# Nanobody mutations against an RNase III domain-containing protein

The target is an RNase III domain-containing protein from Verrucomicrobiales, possibly a single domain of it.

Target sequence: MNRHIDKATEERLRIEAWVGDAILALYVREWILAEEGAINGKLFVEFTSNDFLRRTGNATGVEAEIGRMFKAEGLEAAYAWIEQNLRPRMEERWHTLRRKALR

Starting binder, a 117-residue nanobody: EVQLVESGGGLVQTGGSLRLSCTASGSSISDYGLGWYRQVPGTQYELVAGITKGGTANYEDSVKGRFTISRDNAKNTLYLQMNSLKPEDTGMYYCAGYSLKRRRWSWGQGTQVTVSS

Structure prediction before any mutation:
């Protein structure tokens, strides 16, 4: 039996992802400042792109999880989730990008 | 929390050189990407050069080829070698690093660089 995702559930996910997108953007910007010592807009686009997020899971689903965590537990909890679930892949990607640039 | 102190500024003629130092205490700079910033009074701060935790440097276009940022983690010190100085390089120079854990910048007090014609 095929299950249609009801519109309320779909809209809730989109609202949660809307909030989570902002929290991810804040985390990524702060991480870049800490890692690079400077603003780097190209790196920011890289780590907030759907291509990057899809390496962890569905991009909207990843953002919705961050949004839910922020609403339920606050910014520190959302950041902890990003630290555990996205940061390792951010670091892997960052090292790859920096190796290519050094060539 | 890291404390940063700049030194090495001064008055120099156009074409001259200066070497700025930024000495850190309270934490190792190995935990930080770091940057040099400058401000002419009445203007916004601008990035001059940044250096990653791993030592990769990036430069503002107007200083590229003339300035070199470097770090010596063993001495807990960040440097900016400034060559071929121009009057437009005049300003207060600050070093800064961002702590993700504290979610805040640490800034030094600044060192004045004045380049005369």
């Amino acid at each position: 039996m095929n299950r249609h995702i009801d519109k309320a559930t779909e809209e809730r996910l989109r609202i949660e992802a809307w909030v989570g997108d902002a929290i991810l953007a804040l985390y990524v910007r702060e991480w870049i400042l800490a890692e690079e010592g400077a603003i780097n807009g190209k790196l920011f686009v890289e780590f907030t792109s759907n291509d990057f997020l899809r390496r962890t899971g569905n991009a909207t689903g990843v953002e919705a999880e961050i949004g839910r965590m922020f609403k339920a537990e606050g910014l520190e909890a959302a950041y902890a989730w990003i630290e555990q679930n996205l940061r390792p892949r951010m670091e892997e990607r960052w090292h790859t990008l920096r190796r290519k640039a050094l060539r | 929390e890291v404390q940063l102190v700049e030194s090495g500024g001064g008055l120099v003629q156009t074409g001259g050189s200066l070497r700025l130092s930024c000495t850190a205490s309270g934490s190792s700079i190995s935990d930080y990407g770091l940057g040099w910033y400058r401000q002419v009074p009445g203007t916004q701060y601008e990035l001059v050069a940044g250096i990653t935790k791993g030592g990769t440097a990036n430069y503002e276009d107007s200083v590229k080829g003339r300035f070199t940022i470097s770090r010596d983690n063993a001495k807990n010190t960040l440097y900016l070698q400034m060559n071929s100085l121009k009057p437009e390089d005049t300003g207060m120079y600050y070093c800064a690093g961002y702590s993700l854990k504290r979610r805040r910048w640490s800034w030094g007090q600044g060192t004045q660089v004045t380049v005369s014609s």

The site centres on the target's helical stretch from Tyr27 to Glu36 and loop residues Gly37 and Ala38, with Tyr79 and Trp94 nearby. Initially, the binder's CDR2 meets target Glu35, Glu36 and Trp94, while CDR3 covers the patch around Glu30. CDR1 touches target Ala34, and the framework meets the loop.

Numbering is sequential along each chain, without an antibody scheme. Every structure and effect on binding here is computed rather than measured. Each variant is built on and compared with the reference, the best design so far.

## T52N

Is T52N deleterious to binding?

Prediction: Yes, strongly deleterious.

In CDR2, Thr52 rests against target Glu36 and Trp94. With asparagine, the binder cannot be placed reliably. Threonine's compact, branched shape may fit here better than an amide.

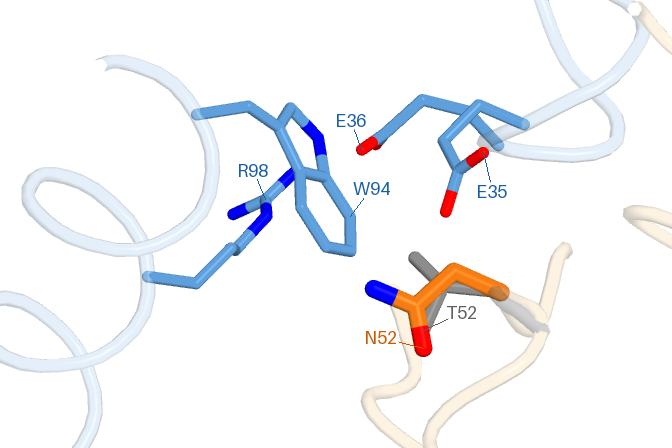
T52N is overlaid on the earlier pose, with the old side chain gray, the new one orange, and target Glu35, Glu36, Trp94 and Arg98 blue. The close-ups each come from a single predicted structure, whose polar contacts are dashed; the description keeps to bonds found in a majority of the models.

## K53R

True or false: K53R binds less tightly than the reference.

Prediction: False; binding is roughly equal.

Lys53 in CDR2 forms a salt bridge with target Glu35. Arginine keeps it and adds a backbone hydrogen bond, suggesting that either positive side chain serves. The reference keeps lysine.

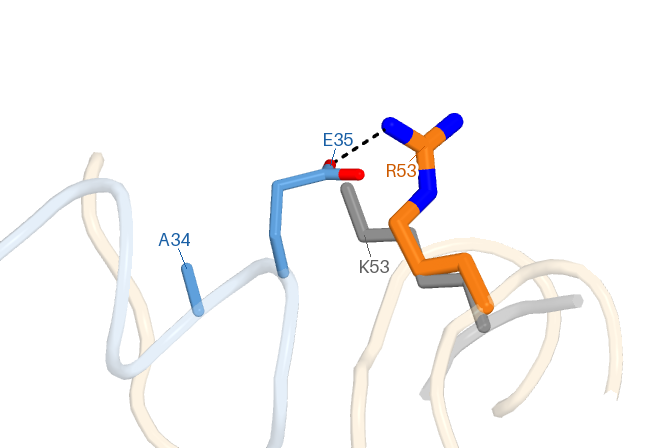
K53R is shown beside target Ala34 and Glu35.

## R103P

Is R103P worth synthesizing for tighter binding?

Prediction: No, it probably binds far worse.

Arg103 in CDR3 lies against target Glu30 and Tyr79, whereas the proline variant has no dependable binding geometry. Proline lacks arginine's reach and may also distort the loop.

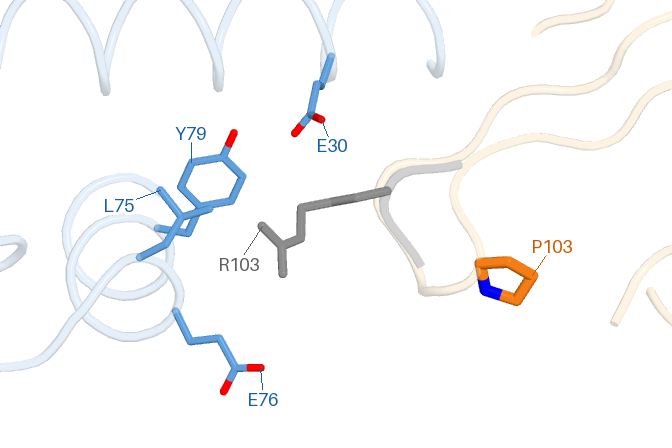
R103P is overlaid on the earlier pose near target Glu30, Glu76 and Tyr79.

## A57L

Does A57L strengthen the binder's hold on the target?

Prediction: Yes, it strengthens binding.

Neither residue at this CDR2 position contacts the target steadily. Elsewhere, binder Thr56 now meets target Arg98, and binder Trp105 meets target Gly37, so the benefit may be indirect. A57L is carried forward.

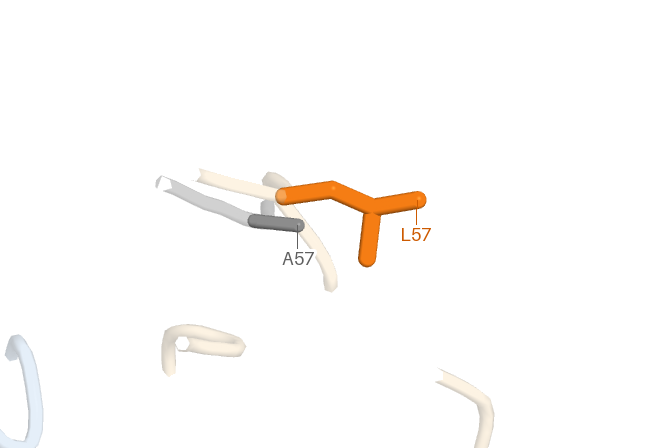
A57L is shown with no target residue close enough to draw.

## G50A+T52G+R103H

Is G50A+T52G+R103H deleterious to binding?

Prediction: No; it is advantageous.

In CDR2, Ala50 gains packing against target Gly37, while Gly52 gives up threonine's packing on Glu36 and Trp94. In CDR3, His103 replaces a salt bridge to target Glu30 with hydrogen bonds to Glu30 and Glu76, and touches Tyr79.

Binder Lys53 shifts its backbone bond from target Glu35 to Ala34, and binder Gly33 and Tyr37 lose their bonds to the target backbone. Removing threonine may let CDR2 settle differently, but no mutation can be credited alone. All three join the reference.

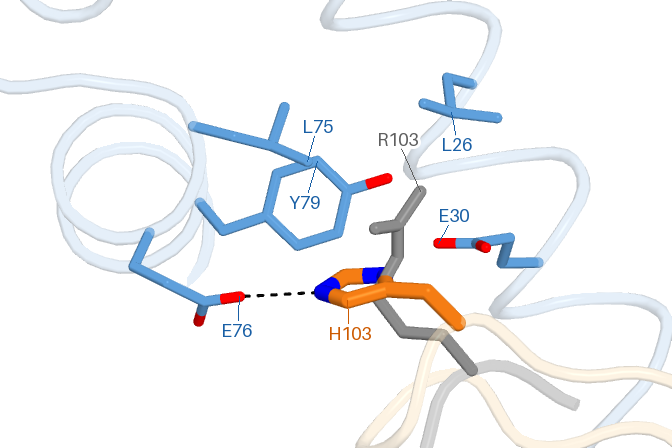
R103H is shown with target Glu30, Glu76 and Tyr79.

## G52H+Y98V

True or false: G52H+Y98V binds less tightly than the reference.

Prediction: True, much less tightly.

Binder Gly52 skims target residues 34 to 37, and Tyr98 in CDR3 leans on target Leu33 and Gly37. No reliable complex emerges for the variant. Histidine may crowd the helix end, valine may be too short, or both.

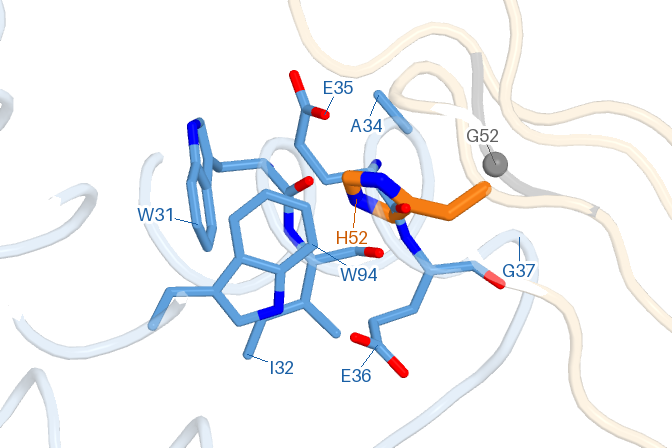
G52H is overlaid on the earlier pose near target Ala34 through Gly37.

## L100F+W105Q

Is L100F+W105Q worth synthesizing for tighter binding?

Prediction: Yes, likely worth it.

In CDR3, Phe100 covers the same target residues as leucine: Tyr27, Glu30, Trp31 and Tyr79. Its ring plausibly suits this aromatic patch better. Binder position 105 has no steady contact in either design, while binder Tyr98 leaves target Gly37 and gains a hydrogen bond to Glu30. Both mutations are carried forward, their separate contributions unknown.

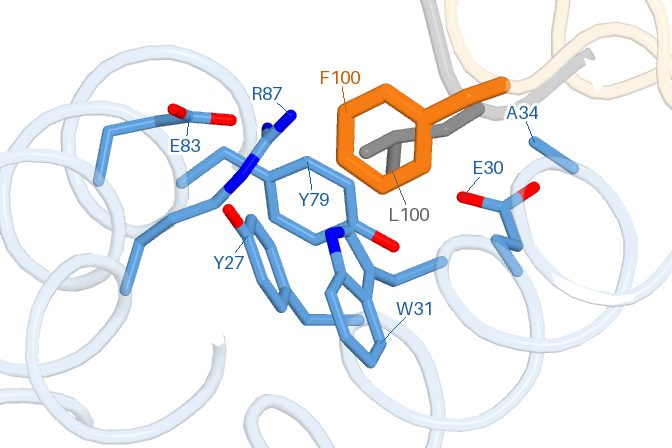
L100F is shown among target Tyr27, Glu30, Trp31 and Tyr79.

## Y32L+G52N+N58R

Does Y32L+G52N+N58R strengthen the binder's hold?

Prediction: No, binding gets weaker.

Asn58 in CDR2 hydrogen-bonds to target Arg98 and to both the backbone and side chain of Glu36. Arginine trades these for a bond to the backbone of target Ile39. Binder Asn52 gains packing on target Glu36 and Trp94, while position 32 in CDR1 stays peripheral. Losing the Asn58 network is one plausible cost.

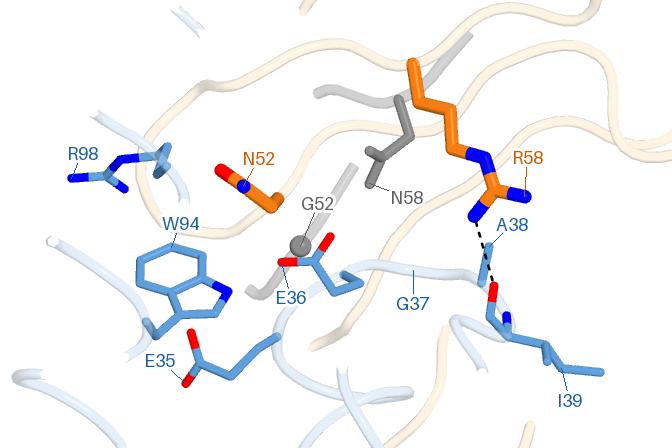
G52N and N58R are shown near target Glu36, Ile39, Trp94 and Arg98.

## A50F+Y98H+H103R

Is A50F+Y98H+H103R deleterious to binding?

Prediction: Yes, severely so.

Binder Phe50 spreads across target residues 34 to 37, but binder Lys53 loses its salt bridge to Glu35. In CDR3, both mutated positions release target Glu30, with Arg103 turning toward target Leu75 and Glu76. The extra packing apparently cannot replace the lost polar contacts.

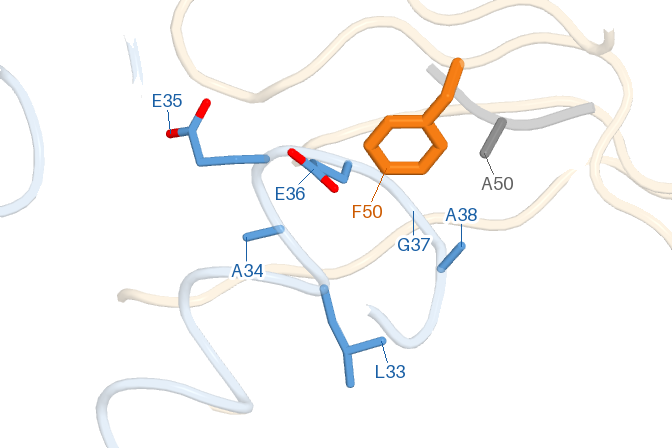
A50F is shown beside target Leu33 through Ala38.

## G52Y

True or false: G52Y binds less tightly than the reference.

Prediction: True, by a wide margin.

Glycine only brushes the end of the target helix, and tyrosine leaves the binder without a trustworthy placement. This single mutation suggests that light contact can mean little room for a large side chain.

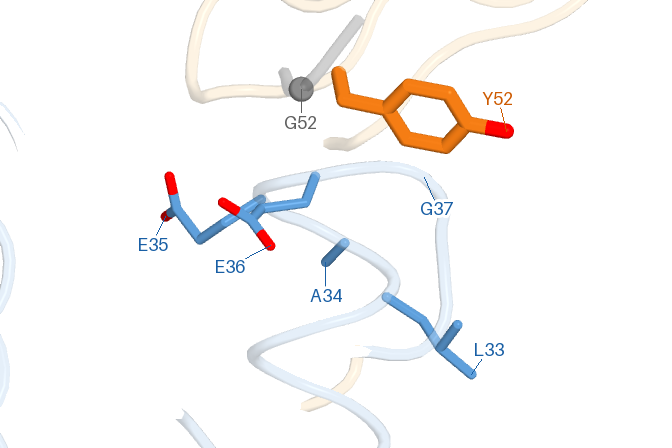
G52Y is shown beside target Leu33 through Gly37.

## D31S+Y32D

Is D31S+Y32D worth synthesizing for tighter binding?

Prediction: Probably not; binding looks unchanged.

Both CDR1 positions only graze target Ala34, before and after, which may explain why moving a charge and removing a ring matter little. Binder His103 gains a hydrogen bond to target Glu76, but the reference stands.

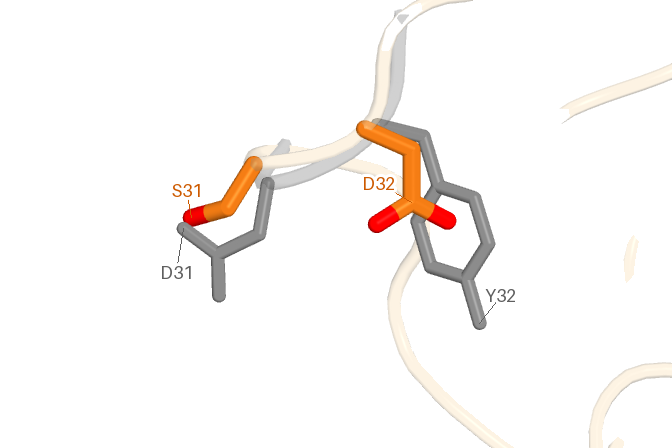
D31S and Y32D are shown with no target residue close enough to draw.

## L34N+L57F+N58T

Does L34N+L57F+N58T strengthen the binder's hold?

Prediction: No, the hold weakens.

In the reference, binder Leu57 makes a backbone hydrogen bond to target Arg98, which phenylalanine loses. Binder Thr58 lacks asparagine's bonds to target Glu36 and Arg98, and binder Lys53 loses its salt bridge. Position 34 in CDR1 stays marginal to the interface, though a polar residue there could disturb the nanobody's core.

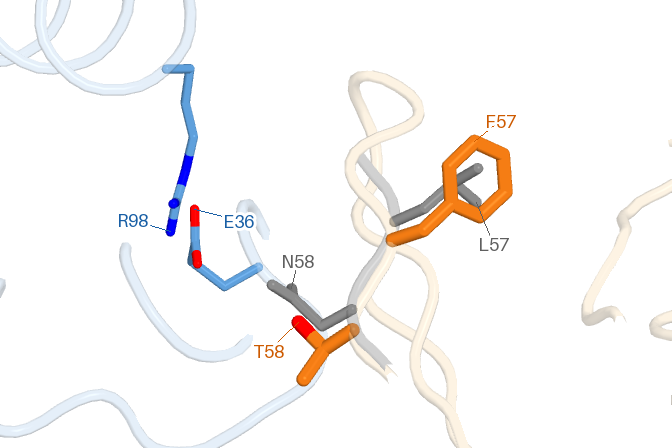
N58T and L57F are shown with target Glu36 and Arg98.

## L57T+N58D

Is L57T+N58D deleterious to binding?

Prediction: Yes, deleterious.

The hydrogen bonds from these positions to target Glu36 and Arg98 disappear, and binder Thr56 leaves target Trp94. Aspartate resembles asparagine in shape, but its charged side chain cannot donate a hydrogen bond and may be repelled by Glu36. L57T could also contribute.

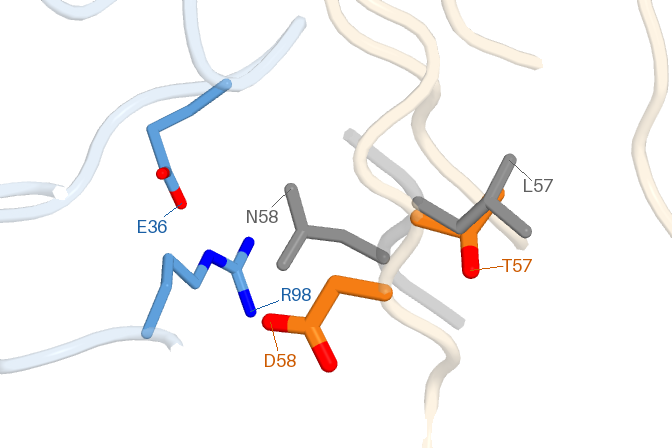
N58D and L57T are shown with target Glu36 and Arg98.

## G52T+H103R

True or false: G52T+H103R binds less tightly than the reference.

Prediction: True, it binds less tightly.

Both mutations restore starting residues. Binder Thr52 meets target Glu36 again, while binder Arg103 forms a salt bridge with target Glu30 but lacks histidine's contact with Tyr79. Earlier bonds to the target backbone return, as binder Ala50 releases target Gly37 and binder Lys53 releases Ala34. The older arrangement seems less favorable despite its added salt bridge.

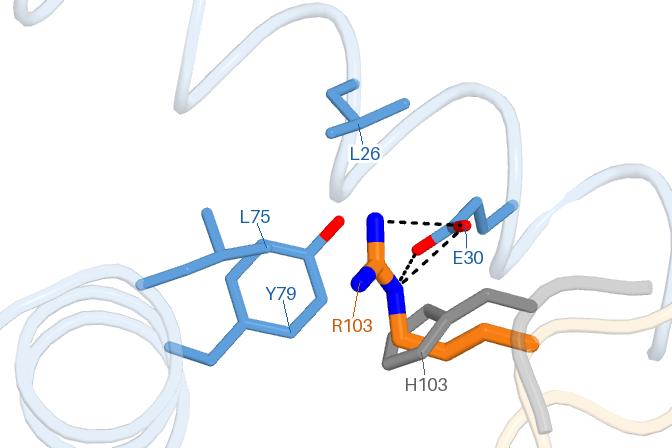
H103R is shown near target Leu26, Glu30, Leu75 and Tyr79.

## I51L

Is I51L worth synthesizing for tighter binding?

Prediction: Probably not; binding looks about the same.

Either residue at this CDR2 position makes only glancing contact with target Glu36 and Gly37. Binder Lys53 loses its salt bridge to target Glu35 without evident cost, so that bridge may be dispensable. The reference keeps isoleucine.

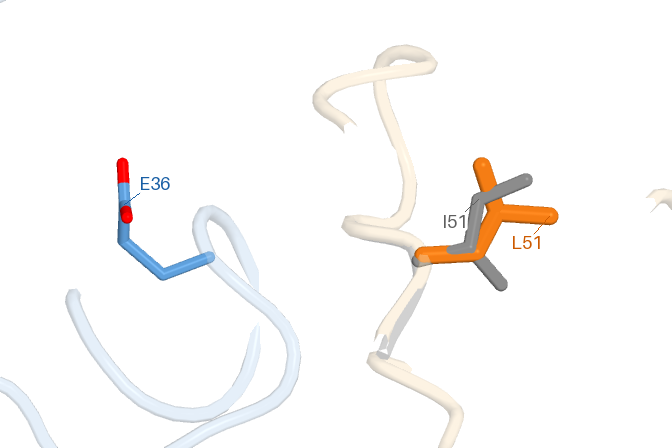
I51L is shown beside target Glu36.

## G33I+G52R+Y98D

Does G33I+G52R+Y98D strengthen the binder's hold?

Prediction: No, binding gets much weaker.

Binder Gly33 in CDR1 and Gly52 both skim the helix end, while binder Tyr98 engages target Glu30 and Leu33. The variant has no credible bound arrangement. Added bulk at either glycine could clash, and aspartate could repel Glu30.

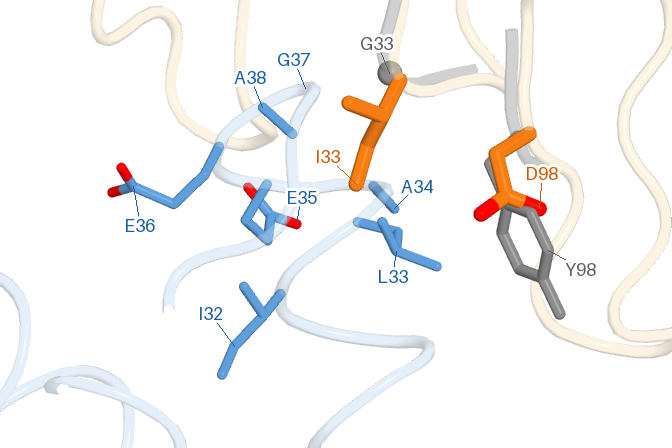
Y98D and G33I are overlaid on the earlier pose near target Ile32 through Ala38.

## K53R+N58W+F100W

Is K53R+N58W+F100W deleterious to binding?

Prediction: Yes, highly deleterious.

Binder Arg53 and Trp100 keep their predecessors' contacts. Binder Trp58 loses the bonds to target Glu36 and Arg98, and the neighboring Leu57 backbone bond goes too. Since K53R alone is neutral in the starting design, N58W is a likelier cause, although F100W cannot be excluded.

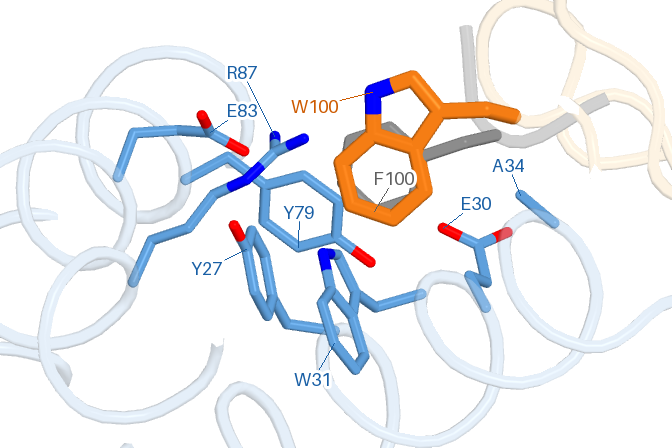
F100W is shown among target Tyr27, Glu30, Trp31 and Tyr79.

## G33S+H103R

True or false: G33S+H103R binds less tightly than the reference.

Prediction: True, far less tightly.

Binder Ser33 gains a hydrogen bond to the backbone of target Leu33 and presses against Ala34. Binder Arg103 keeps contact with target Tyr79 and forms salt bridges with Glu30 and Glu76. Binder Lys53 loses its packing and Thr56 shifts from target Trp94 to Glu36, but the contacts do not readily explain so large a drop.

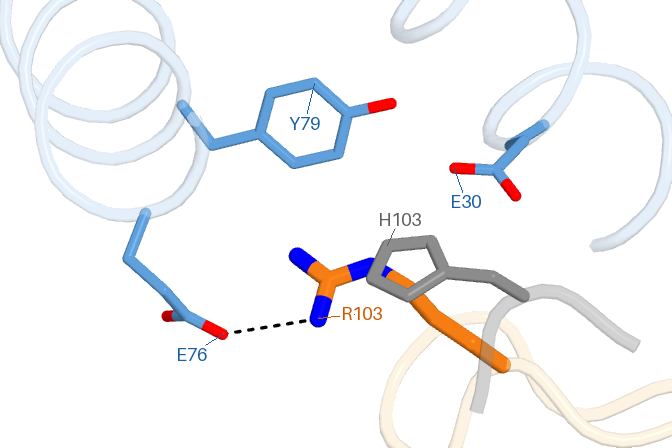
H103R is shown with target Glu30, Glu76 and Tyr79.

## G33N

Is G33N worth synthesizing for tighter binding?

Prediction: No, it probably binds much worse.

Binder Gly33 lightly touches target Leu33, Ala34 and Gly37. With asparagine, no convincing complex forms. This position may lack room for a side chain, or may need glycine's backbone flexibility.

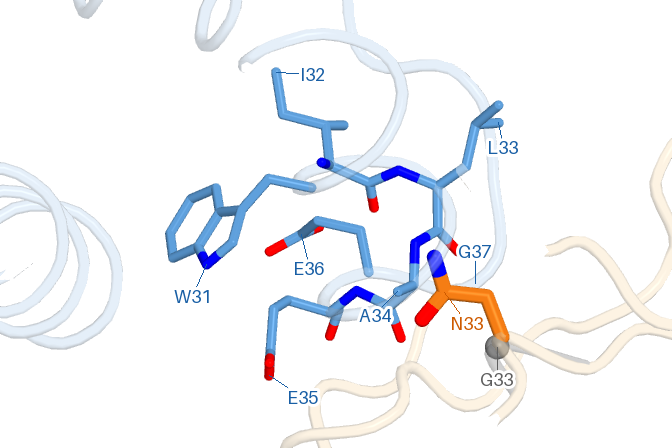
G33N is overlaid on the earlier pose near target Trp31 through Gly37.

## The resulting design

The best design is the reference established by L100F+W105Q, carrying G50A+T52G+A57L+L100F+R103H+W105Q in all. It is predicted to bind far better than the start, with moderate confidence in the modelled interface.

Final sequence: EVQLVESGGGLVQTGGSLRLSCTASGSSISDYGLGWYRQVPGTQYELVAAIGKGGTLNYEDSVKGRFTISRDNAKNTLYLQMNSLKPEDTGMYYCAGYSFKRHRQSWGQGTQVTVSS

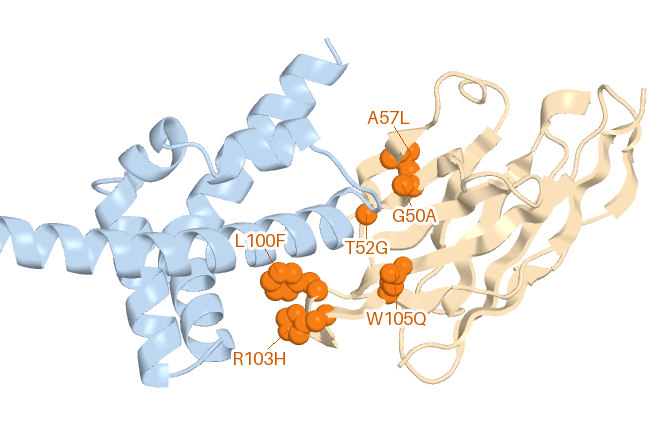
The whole final complex shows the target in pale blue, the binder in pale orange, and side chains that differ from the start as orange spheres.

## What this target wants from a binder

The predictions favor aromatic CDR3 side chains around target Glu30. Binder Phe100 covers target Tyr27, Trp31 and Tyr79, while binder Tyr98 and His103 combine packing with hydrogen bonds to Glu30.

In CDR2, they favor a small Ala50 against target Gly37, lysine or arginine at 53 facing target Glu35, and leucine at 57. Binder Thr56 lies against target Trp94 and Arg98. Binder Asn58, whose amide both donates and accepts hydrogen bonds, links target Glu36 and Arg98. The preferences at binder positions 50, 58, 98 and 100, and for histidine at 103, rest on combined mutations.

Binder positions 31, 32 and 51 appear tolerant of some change. The predictions argue against proline at 103, replacing Asn58 or Tyr98, and above all adding side chains at Gly33 and Gly52, where the binder passes the end of the target helix.